Reshaping a minibinder against the kinase BtrW

A histidine, able both to hydrogen-bond and to lend its ring to packing, sits on a helix of the serine/threonine-protein kinase BtrW from Planctomycetota. Nearby lie hydrophobic side chains, acidic residues and an arginine-bearing loop. This site is the target of a 92-residue minibinder. Every structure and verdict here comes from computation, and none from experiment.

The target, possibly one domain of the protein: MMWSEQAPISLRIFSLPAQLPVVRAAVEKTCELLGFDDQTTGQVVLSVDEALTNIIKHAYKSACDRPIEIELSVLETEALPALRISLRDYGCWVDPSLIRSRDLHDIRPGGLGVHIMKNCMDSVDYRQADGGGTLLTMTKNLPVQAREA

The starting binder: MEEIRKVFKEVDASEILEYLEEKPRVTKYFSPKQFAEFLFNIYVSFLLDLYEDDPEEGIKKIEAFIEAIEKYKIDFGEPLVELKRILREYKR

Predicted starting complex, target first:
């Protein structure tokens, strides 16, 4: 069980597709330890996979030598406890508000991925990072049973 | 799953179909019914955004989606409730 915001798990990888399964395994195991069922685990893993794919394909233009920083933590503050997953890249910022145009017929991997993440996670937040790139933060509320353990 | 593919093919949602072929590992977490519901929820979310941005095109695609679901006798009433409400209100 992931335990607190003060003890996050941090991963730093390169934008190599061969490294993505390691991140997926870490997320999958974290979900299992937090008591998520298979469907919820699948939603979380899928959302992380879409986010990583978006970074590699769109932020980094398929370059394989750029950094990706991932953080897994549990939010235990005043609201419902949640798994928080953040991903930081150093590529091009994409403002989500610019996706609303007549480009909706053109569901690109990044566009479909955003719809997937918003359907799967309880929150999805993109912020422009000061040093360049994007900080994506997603949360998924913990199962009620796990909160009482 | 075959009915789901027919619906998405009929409404020309080719990117969702390509996604299904590229991401087979995702299915290990879902029953076939859960996966079908997941995909319909994704597409419904897309249709609601489209309707908000371009009501005429949104209605056109909402009608096509509802017709395809009924043609293939898929019972996903809950994801469809908002779409059907929009369609009724738009026509009046």
């Amino acid at each position: 069980m992931m335990w607190s915001e003060q003890a996050p798990i941090s991963l730093r990888i390169f934008s190599l597709p061969a490294q993505l399964p390691v991140v997926r395994a870490a997320v999958e195991k974290t979900c299992e330890l937090l008591g998520f069922d298979d469907q919820t685990t699948g939603q979380v893993v899928l959302s992380v996979d879409e986010a990583l794919t978006n970074i590699i394909k769109h932020a980094y233009k398929s370059a394989c030598d750029r950094p990706i920083e991932i953080e897994l933590s549990v939010l235990e503050t005043e609201a419902l406890p949640a798994l928080r997953i953040s991903l930081r890249d150093y590529g091009c910022w994409v403002d989500p508000s610019l996706i609303r145009s007549r480009d909706l017929h053109d569901i690109r991997p990044g566009g479909l991925g955003v719809h997937i993440m918003k359907n799967c996670m309880d929150s999805v937040d993109y912020r422009q990072a000061d040093g360049g790139g994007t900080l994506l933060t997603m949360t998924k509320n913990l199962p009620v049973q796990a909160r009482e353990a | 799953m075959e009915e789901i593919r027919k619906v998405f093919k009929e409404v020309d949602a080719s990117e969702i179909l390509e996604y299904l072929e590229e991401k087979p590992r995702v299915t290990k977490y879902f029953s076939p019914k859960q996966f079908a519901e997941f995909l319909f929820n994704i597409y419904v979310s897309f249709l609601l955004d489209l309707y908000e941005d371009d009501p005429e095109e949104g209605i056109k695609k909402i009608e096509a989606f509802i017709e395809a679901i009924e043609k293939y006798k898929i019972d996903f009433g809950e994801p469809l409730v908002e779409l059907k409400r929009i369609l009724r209100e738009y026509k009046r």

Each candidate is compared with the reference, the best design so far, which stays in place unless a candidate beats it. Swapped residues always belong to the binder, and the partners they touch belong to the target.

At the start, binder Ile16 packs on target Leu112, Tyr19 hydrogen-bonds to Glu50 and packs on Leu46, Leu112 and Ile116, and Asp54 pairs with Arg102. Are Ile16 to Val, Tyr19 to Glu and Asp54 to Glu harmful or helpful? Neither; the prediction is roughly neutral. Val16 touches Ile107 and Leu112, Glu19 meets Pro109 but sits near the like-charged Glu50, and Glu54 loses the salt bridge. The contacts do not explain why this costs so little.

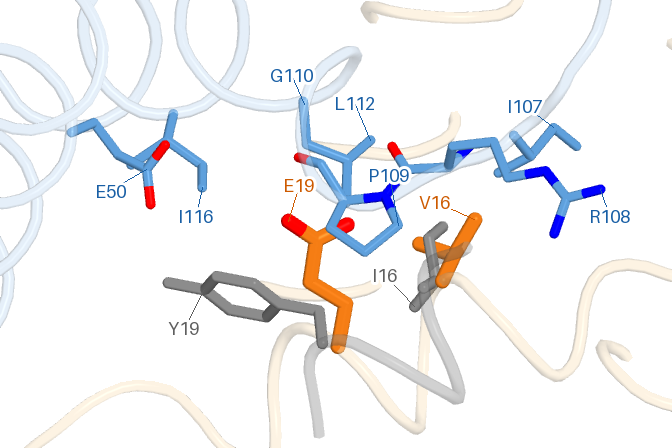
Tyr19 to Glu and Ile16 to Val near target Glu50 and Leu112, with old side chains gray, new ones orange and target residues blue. Only one of the repeated predictions is pictured each time, with dashes for its possible hydrogen bonds; a bond that most other predictions lack is treated as absent in the text.

Binder Glu15 grazes Ile107, Arg108 and Leu112, while Phe46 packs on Leu104, Ile107 and His115. What consequence do Glu15 to Ala and Phe46 to Tyr have? Essentially none for predicted binding. Ala15 rests on Ile107 and Arg108, and Tyr46 keeps Ile107 and His115, so one aromatic ring apparently stands in for the other.

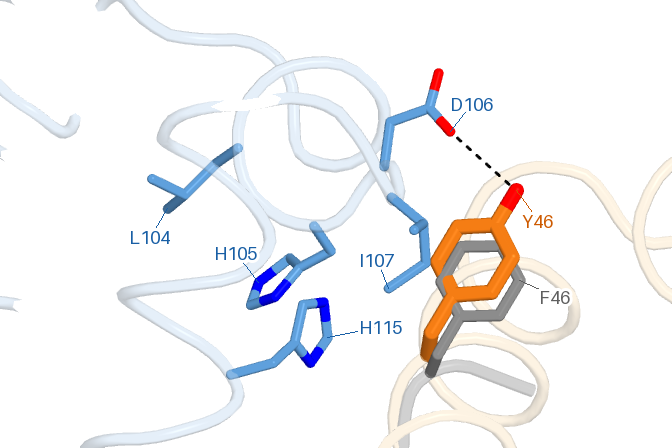
Phe46 to Tyr beside target Leu104, Ile107 and His115.

Binder Tyr29 hydrogen-bonds to Glu28 and lies against Thr41, Gly42 and Val45; Ser45 hydrogen-bonds to His115; and Asp53 pairs with Arg100. Do Tyr29 to Asp, Ser45 to Glu and Asp53 to Glu tighten or loosen the modelled complex? They loosen it greatly, leaving no reliable placement for the binder. Trading a ring for an acid beside target Glu28 is a plausible cause, though the swaps cannot be separated.

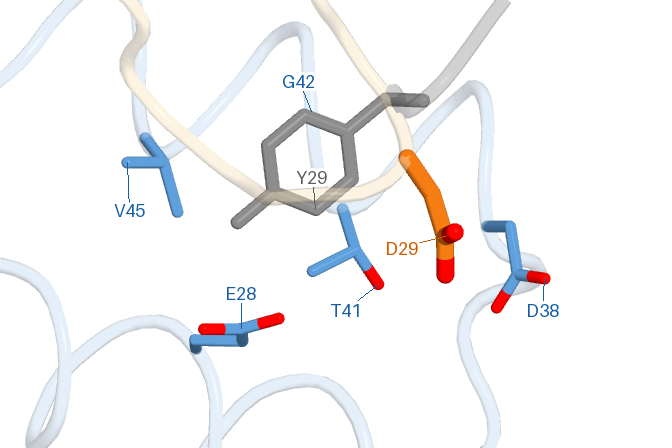
Tyr29 to Asp near target Glu28, Thr41 and Gly42.

Binder Lys28 forms a salt bridge with target Glu28, Phe30 covers Gln39, Gly42 and Gln43, and Phe38 touches Leu46 and Cys120. Are Lys28 to Met, Phe30 to Leu and Phe38 to Tyr likely to hurt? Yes, predicted binding suffers badly, and the arrangement of the complex becomes uncertain. A lost charge pair, a lost flat ring or a hydroxyl in greasy surroundings could each contribute.

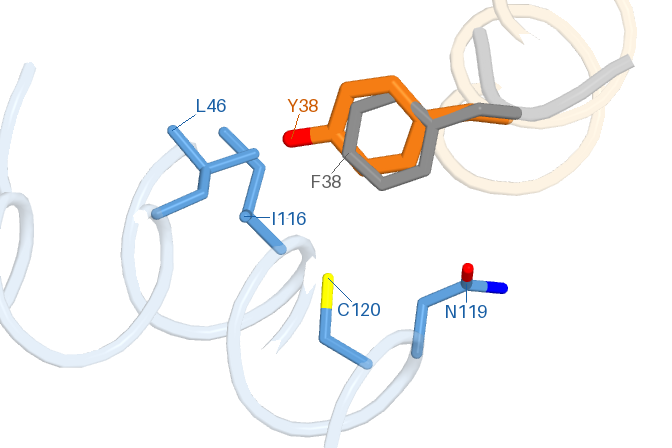
Phe38 to Tyr, laid onto the earlier pose, near target Leu46 and Cys120.

Binder Glu15 only brushes the target around Ile107, and Leu50 has no lasting partner. Do Glu15 to Met and Leu50 to Tyr leave predicted binding intact? Yes, essentially untouched. Met15 packs on Ile107 and Leu112, while Tyr50 lies along Ser101, Arg102 and Leu104 and hydrogen-bonds to the Arg102 backbone. Extra contacts alone evidently need not improve a design.

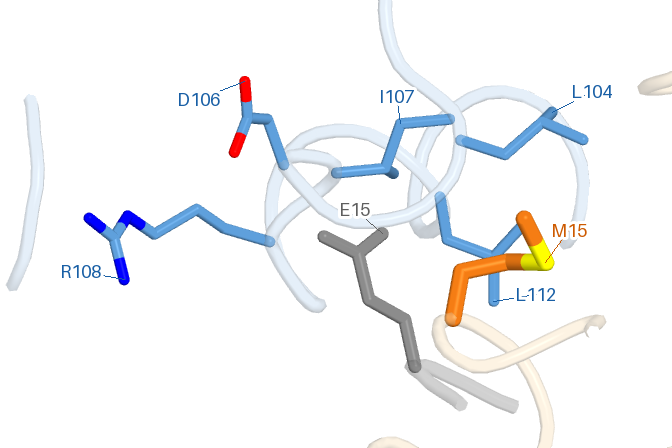
Glu15 to Met beside target Ile107 and Leu112.

Binder Phe46 still rests on Leu104, Ile107 and His115, and Glu57 has no steady contact. Should Phe46 to Tyr with Glu57 to Pro be kept or cut? Kept; predicted binding improves, and this becomes the reference. Tyr46 packs on Leu104 and Pro57 has no steady partner, so contacts explain little. Since Tyr46 was neutral alongside Ala15, the proline may help, perhaps by steadying the start of the binder's fourth helix.

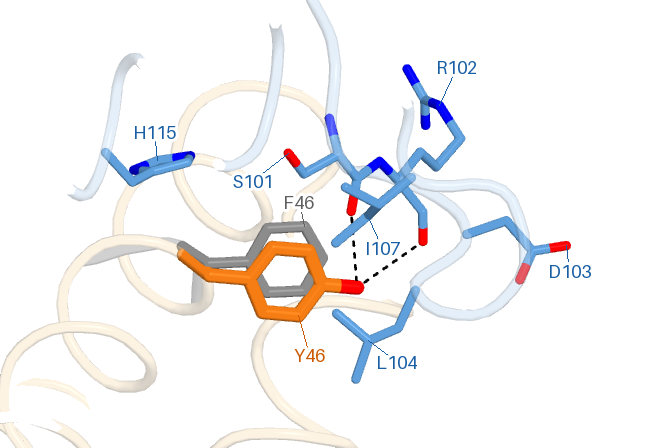
Phe46 to Tyr near target Leu104, Ile107 and His115.

In this reference, binder Lys23 packs on Leu46 and pairs with target Asp49 and Glu50, while Pro24 makes no steady contact. Are Lys23 to Gly and Pro24 to Asp harmful or helpful? Harmful, the model predicts. Neither new residue holds the target, the binder shifts, and its Gln34 leaves Gln39. The acidic patch probably misses its positive partner, and the binder's loop may also become floppier.

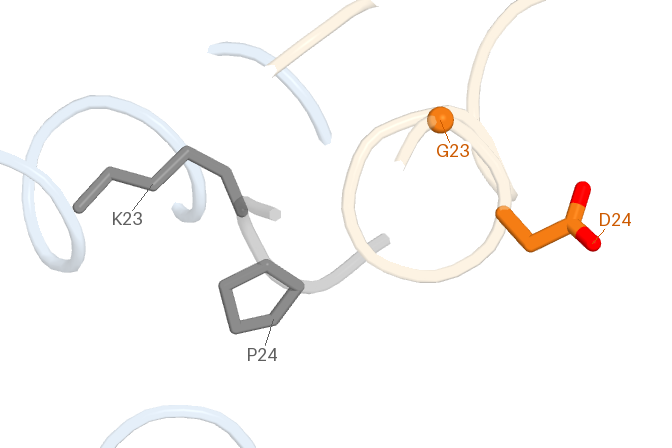
Lys23 to Gly and Pro24 to Asp, with the old binder laid onto the new pose and no target residue close enough to draw.

Binder Tyr19 hydrogen-bonds to Glu50 and packs on Leu112 and Ile116, Pro24 is unengaged, and Arg25 sits near the like-charged Arg24. What follows from Tyr19 to Glu, Pro24 to Gly and Arg25 to Gln? Predicted binding becomes weaker. Glu19 keeps only Leu112, the other two make no steady contact, and the pose moves. Glu19 was tolerated earlier, so the loop changes may share the blame; both candidates lacking Pro24 fare worse.

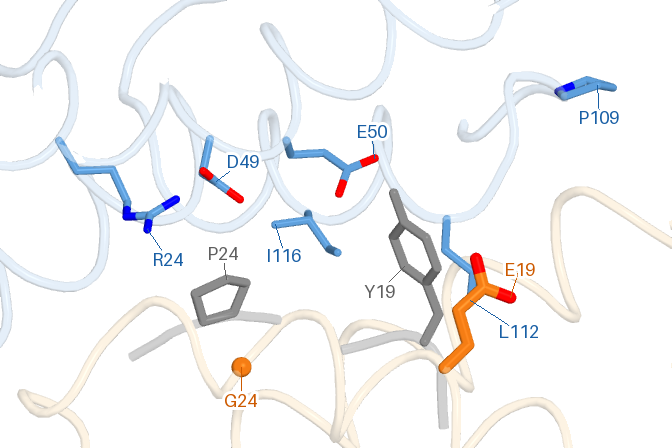
Tyr19 to Glu and Pro24 to Gly near target Arg24, Glu50 and Leu112.

Binder Ile16 packs on Leu104 and Leu112, and the binder's Asp49 leans on His115. Do Ile16 to Thr and Asp49 to Val tighten or loosen the modelled complex? They loosen it. Thr16 barely reaches Leu112 and Val49 barely reaches His115, although binder Ile42 and Tyr46 gain backbone hydrogen bonds with that histidine. Threonine may be too polar for the leucines, and valine cannot supply an acid's polar interactions.

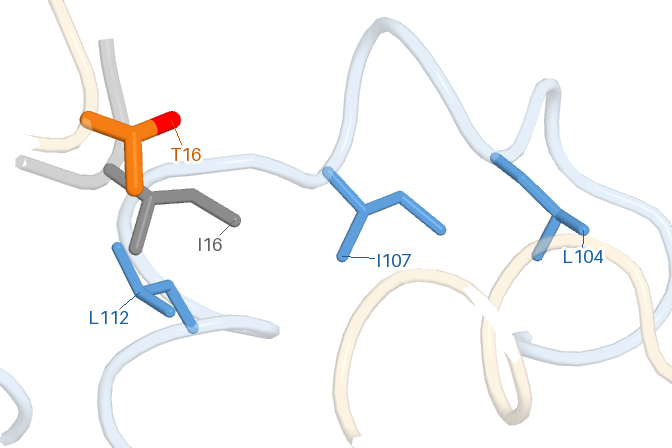
Ile16 to Thr near target Leu104, Ile107 and Leu112.

Binder Phe38 packs on Leu46 and Cys120, Asp49 touches His115, and Asp53 pairs with Arg100. Are Phe38 to Leu, Asp49 to Glu and Asp53 to Glu likely to hurt? No, they are predicted to help greatly, and this becomes the reference. Both glutamates form salt bridges with Arg100 and pack on Leu104, and Glu49 also hydrogen-bonds to His115. Leu38 only grazes its partners, while binder Glu15 gains a salt bridge with Arg108. An extra carbon plausibly gives the acids better reach, though no swap is isolated. Glu53 was also in a candidate that fared badly, which shows how little a group's verdict says about one member.

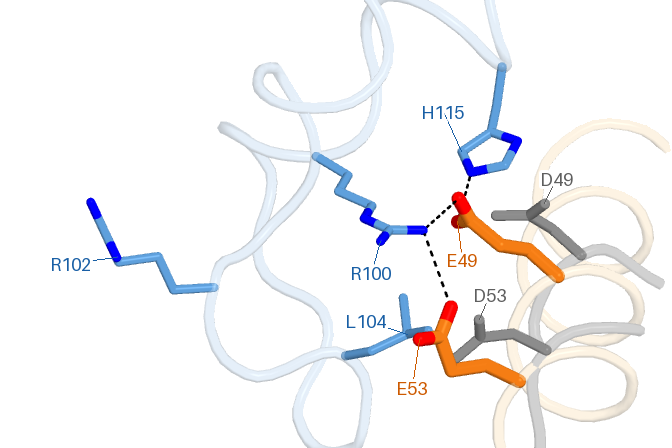
Asp49 to Glu and Asp53 to Glu beside target Arg100, Leu104 and His115.

Now binder Ile16 packs on Ile107 and Leu112, and Tyr43 skims Ile107. Do Ile16 to Leu and Tyr43 to Ile leave predicted binding intact? No, they impair it severely. Leu16 keeps the same partners and Ile43 packs on Ile107, while binder Leu20 loses Ile116. These contacts hardly account for so large a drop; the binder's own packing may be disturbed.

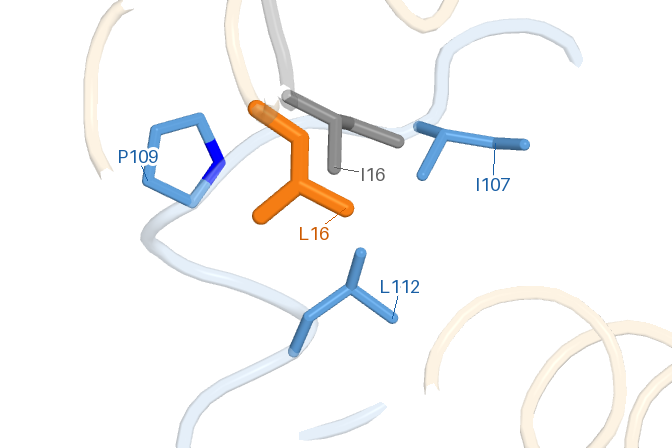
Ile16 to Leu beside target Ile107, Pro109 and Leu112.

Binder Tyr19 holds Glu50 and Pro109, Phe30 covers Gln39, Gly42 and Gln43, and Tyr46 hydrogen-bonds to the Leu104 backbone while packing on Ile107 and His115. Keep or cut Tyr19 to Leu, Phe30 to Gln and Tyr46 to His? Cut; predicted binding worsens sharply. Leu19 touches only Ile116, Gln30 barely meets the target, and His46 hydrogen-bonds to His115 but loses Leu104. Giving up large rings and both tyrosine hydroxyls probably costs more than the new contacts repay.

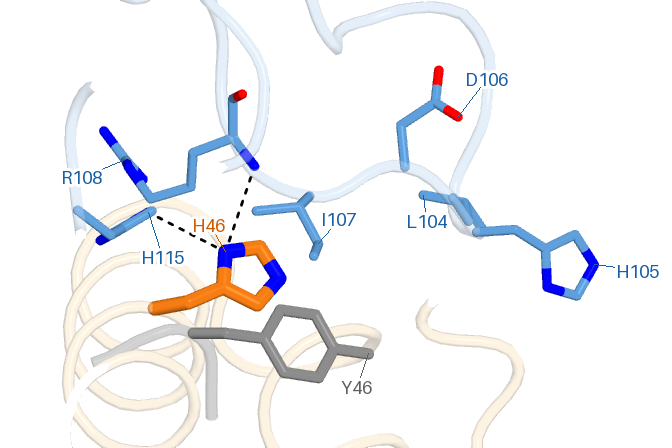
Tyr46 to His near target Leu104, Ile107 and His115.

Binder Ile42 packs on Ile116, Tyr46 bonds to the Leu104 backbone, and Lys61 bonds to the His105 backbone. Are Ile42 to Val, Tyr46 to Trp and Lys61 to Arg harmful or helpful? Harmful in the prediction. Val42 touches His115, Ile116 and Asn119, but Trp46, though packed on Ile107 and His115, loses Leu104, and Arg61 just grazes His105. The lost hydrogen bonds to the target's loop are a likely reason.

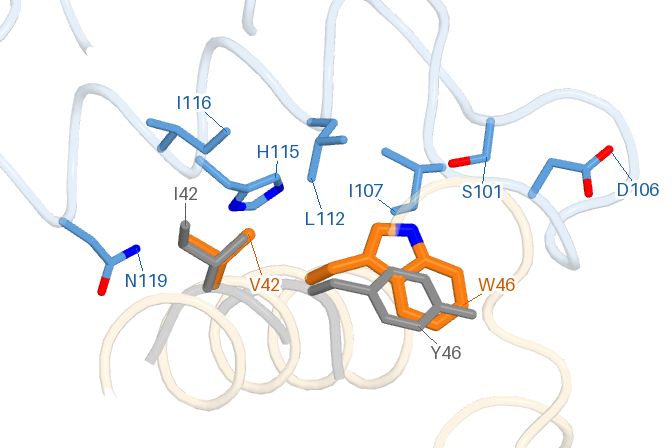
Tyr46 to Trp and Ile42 to Val near target Ile107, His115 and Ile116.

Binder Tyr19 hydrogen-bonds to Glu50, Leu38 brushes Leu46 and Cys120, and Glu49 links Arg100 with His115. What consequence do Tyr19 to Phe, Leu38 to Met and Glu49 to Arg have? Predicted binding becomes much weaker. Phe19 packs on Leu46 and Ile116 without the hydrogen bond, Met38 meets Leu46, and Arg49 finds no steady partner as the binder shifts. A positive charge facing target Arg100 is the natural suspect.

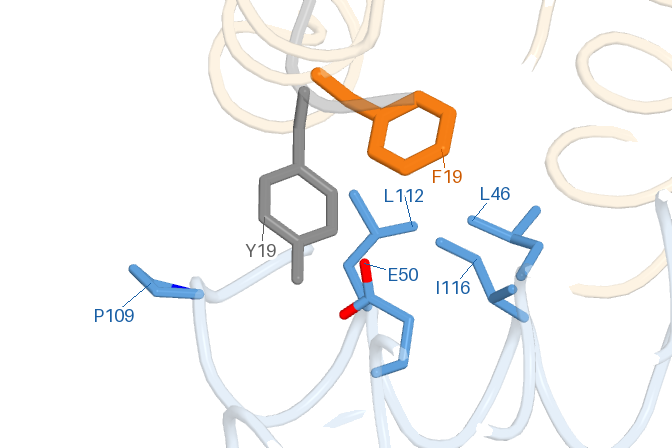
Tyr19 to Phe near target Leu46, Glu50 and Ile116.

Binder Ile42 rests on Ile116, and Pro57 in this reference rests on His105. Do Ile42 to Val and Pro57 to Glu tighten or loosen the modelled complex? They loosen it. Val42 again touches His115, Ile116 and Asn119, but Glu57 lets go of His105, and binder Glu15 and Leu20 lose contacts. This fits a useful role for the proline without proving it.

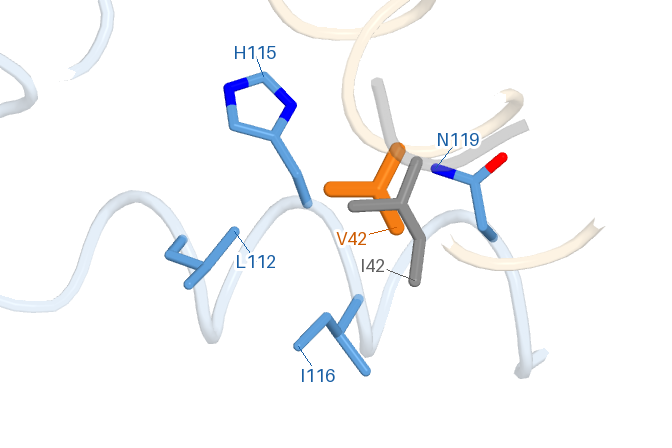
Ile42 to Val beside target His115, Ile116 and Asn119.

Binder Tyr46 and Lys61 hydrogen-bond to the backbone at Leu104 and His105. Are Tyr46 to Trp and Lys61 to Arg, this time with Ile42 retained, likely to hurt? Yes, heavily, by the model's estimate. Trp46 packs on Leu104, Ile107 and His115 and Arg61 skims Leu104, but both hydrogen bonds vanish and the pose shifts. The same pair did less harm with Val42, so the smaller residue may leave room for the tryptophan.

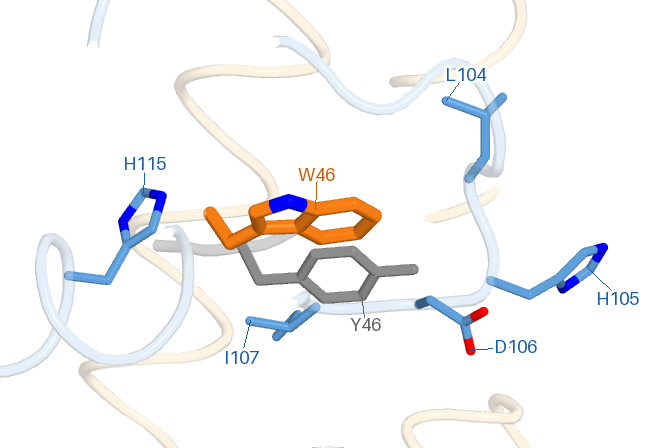
Tyr46 to Trp near target Leu104, Ile107 and His115.

Binder Ile42 packs on Ile116, Tyr46 lies against Leu104, Ile107 and His115, and Lys61 holds His105. Do Ile42 to Arg, Tyr46 to Glu and Lys61 to Ile leave predicted binding intact? No, it falls so far that no dependable pose emerges. Charges pushed into a largely hydrophobic patch, together with the loss of lysine's hydrogen-bonding tip, are a plausible explanation.

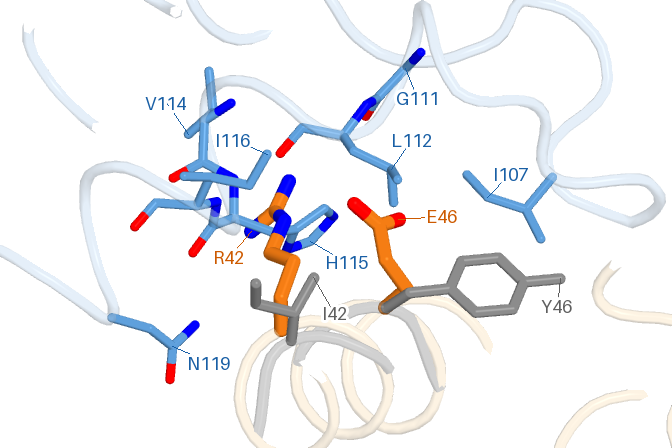
Tyr46 to Glu and Ile42 to Arg, laid onto the earlier pose, near target Ile107, His115 and Ile116.

The best design overall carries Phe38 to Leu, Phe46 to Tyr, Asp49 to Glu, Asp53 to Glu and Glu57 to Pro. Its interface is modelled with confidence, and it is predicted to bind far better than the start.

Its sequence is: MEEIRKVFKEVDASEILEYLEEKPRVTKYFSPKQFAELLFNIYVSYLLELYEEDPEPGIKKIEAFIEAIEKYKIDFGEPLVELKRILREYKR

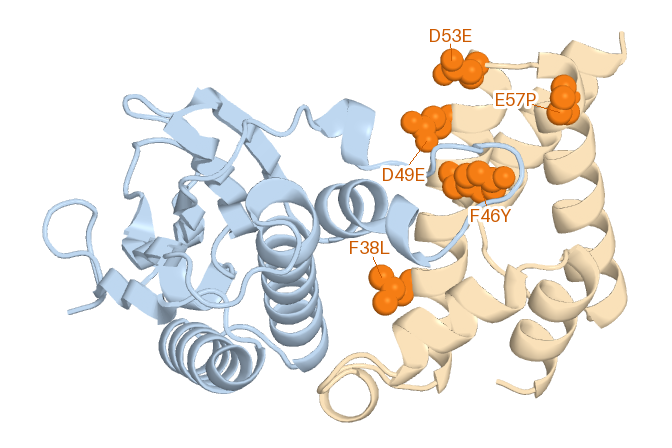
The final complex, with the target pale blue, the binder pale orange and side chains that differ from the start as orange spheres.

The predictions favor a binder that grips the target's loop and the neighboring His115. That means glutamates at binder positions 49 and 53 facing Arg100, Tyr46 and Lys61 hydrogen-bonding to the loop backbone, and Pro57 against His105. They favor hydrophobic side chains at binder positions 16, 20 and 42 over target Ile107, Leu112 and Ile116, with leucine sufficing at 38. Across the site, they favor Lys23 by the target's Asp49 and Glu50, Pro24 beside it, rings at 29 and 30 over target Gly42, and, less certainly, Tyr19 at Glu50.

Because the swaps came in groups, the cautions are inferences. The predictions lean against a positive charge facing Arg100, an acid at binder position 29, charges at 42 and 46, and even similar-looking substitutes that give up hydrogen bonds to the target's loop.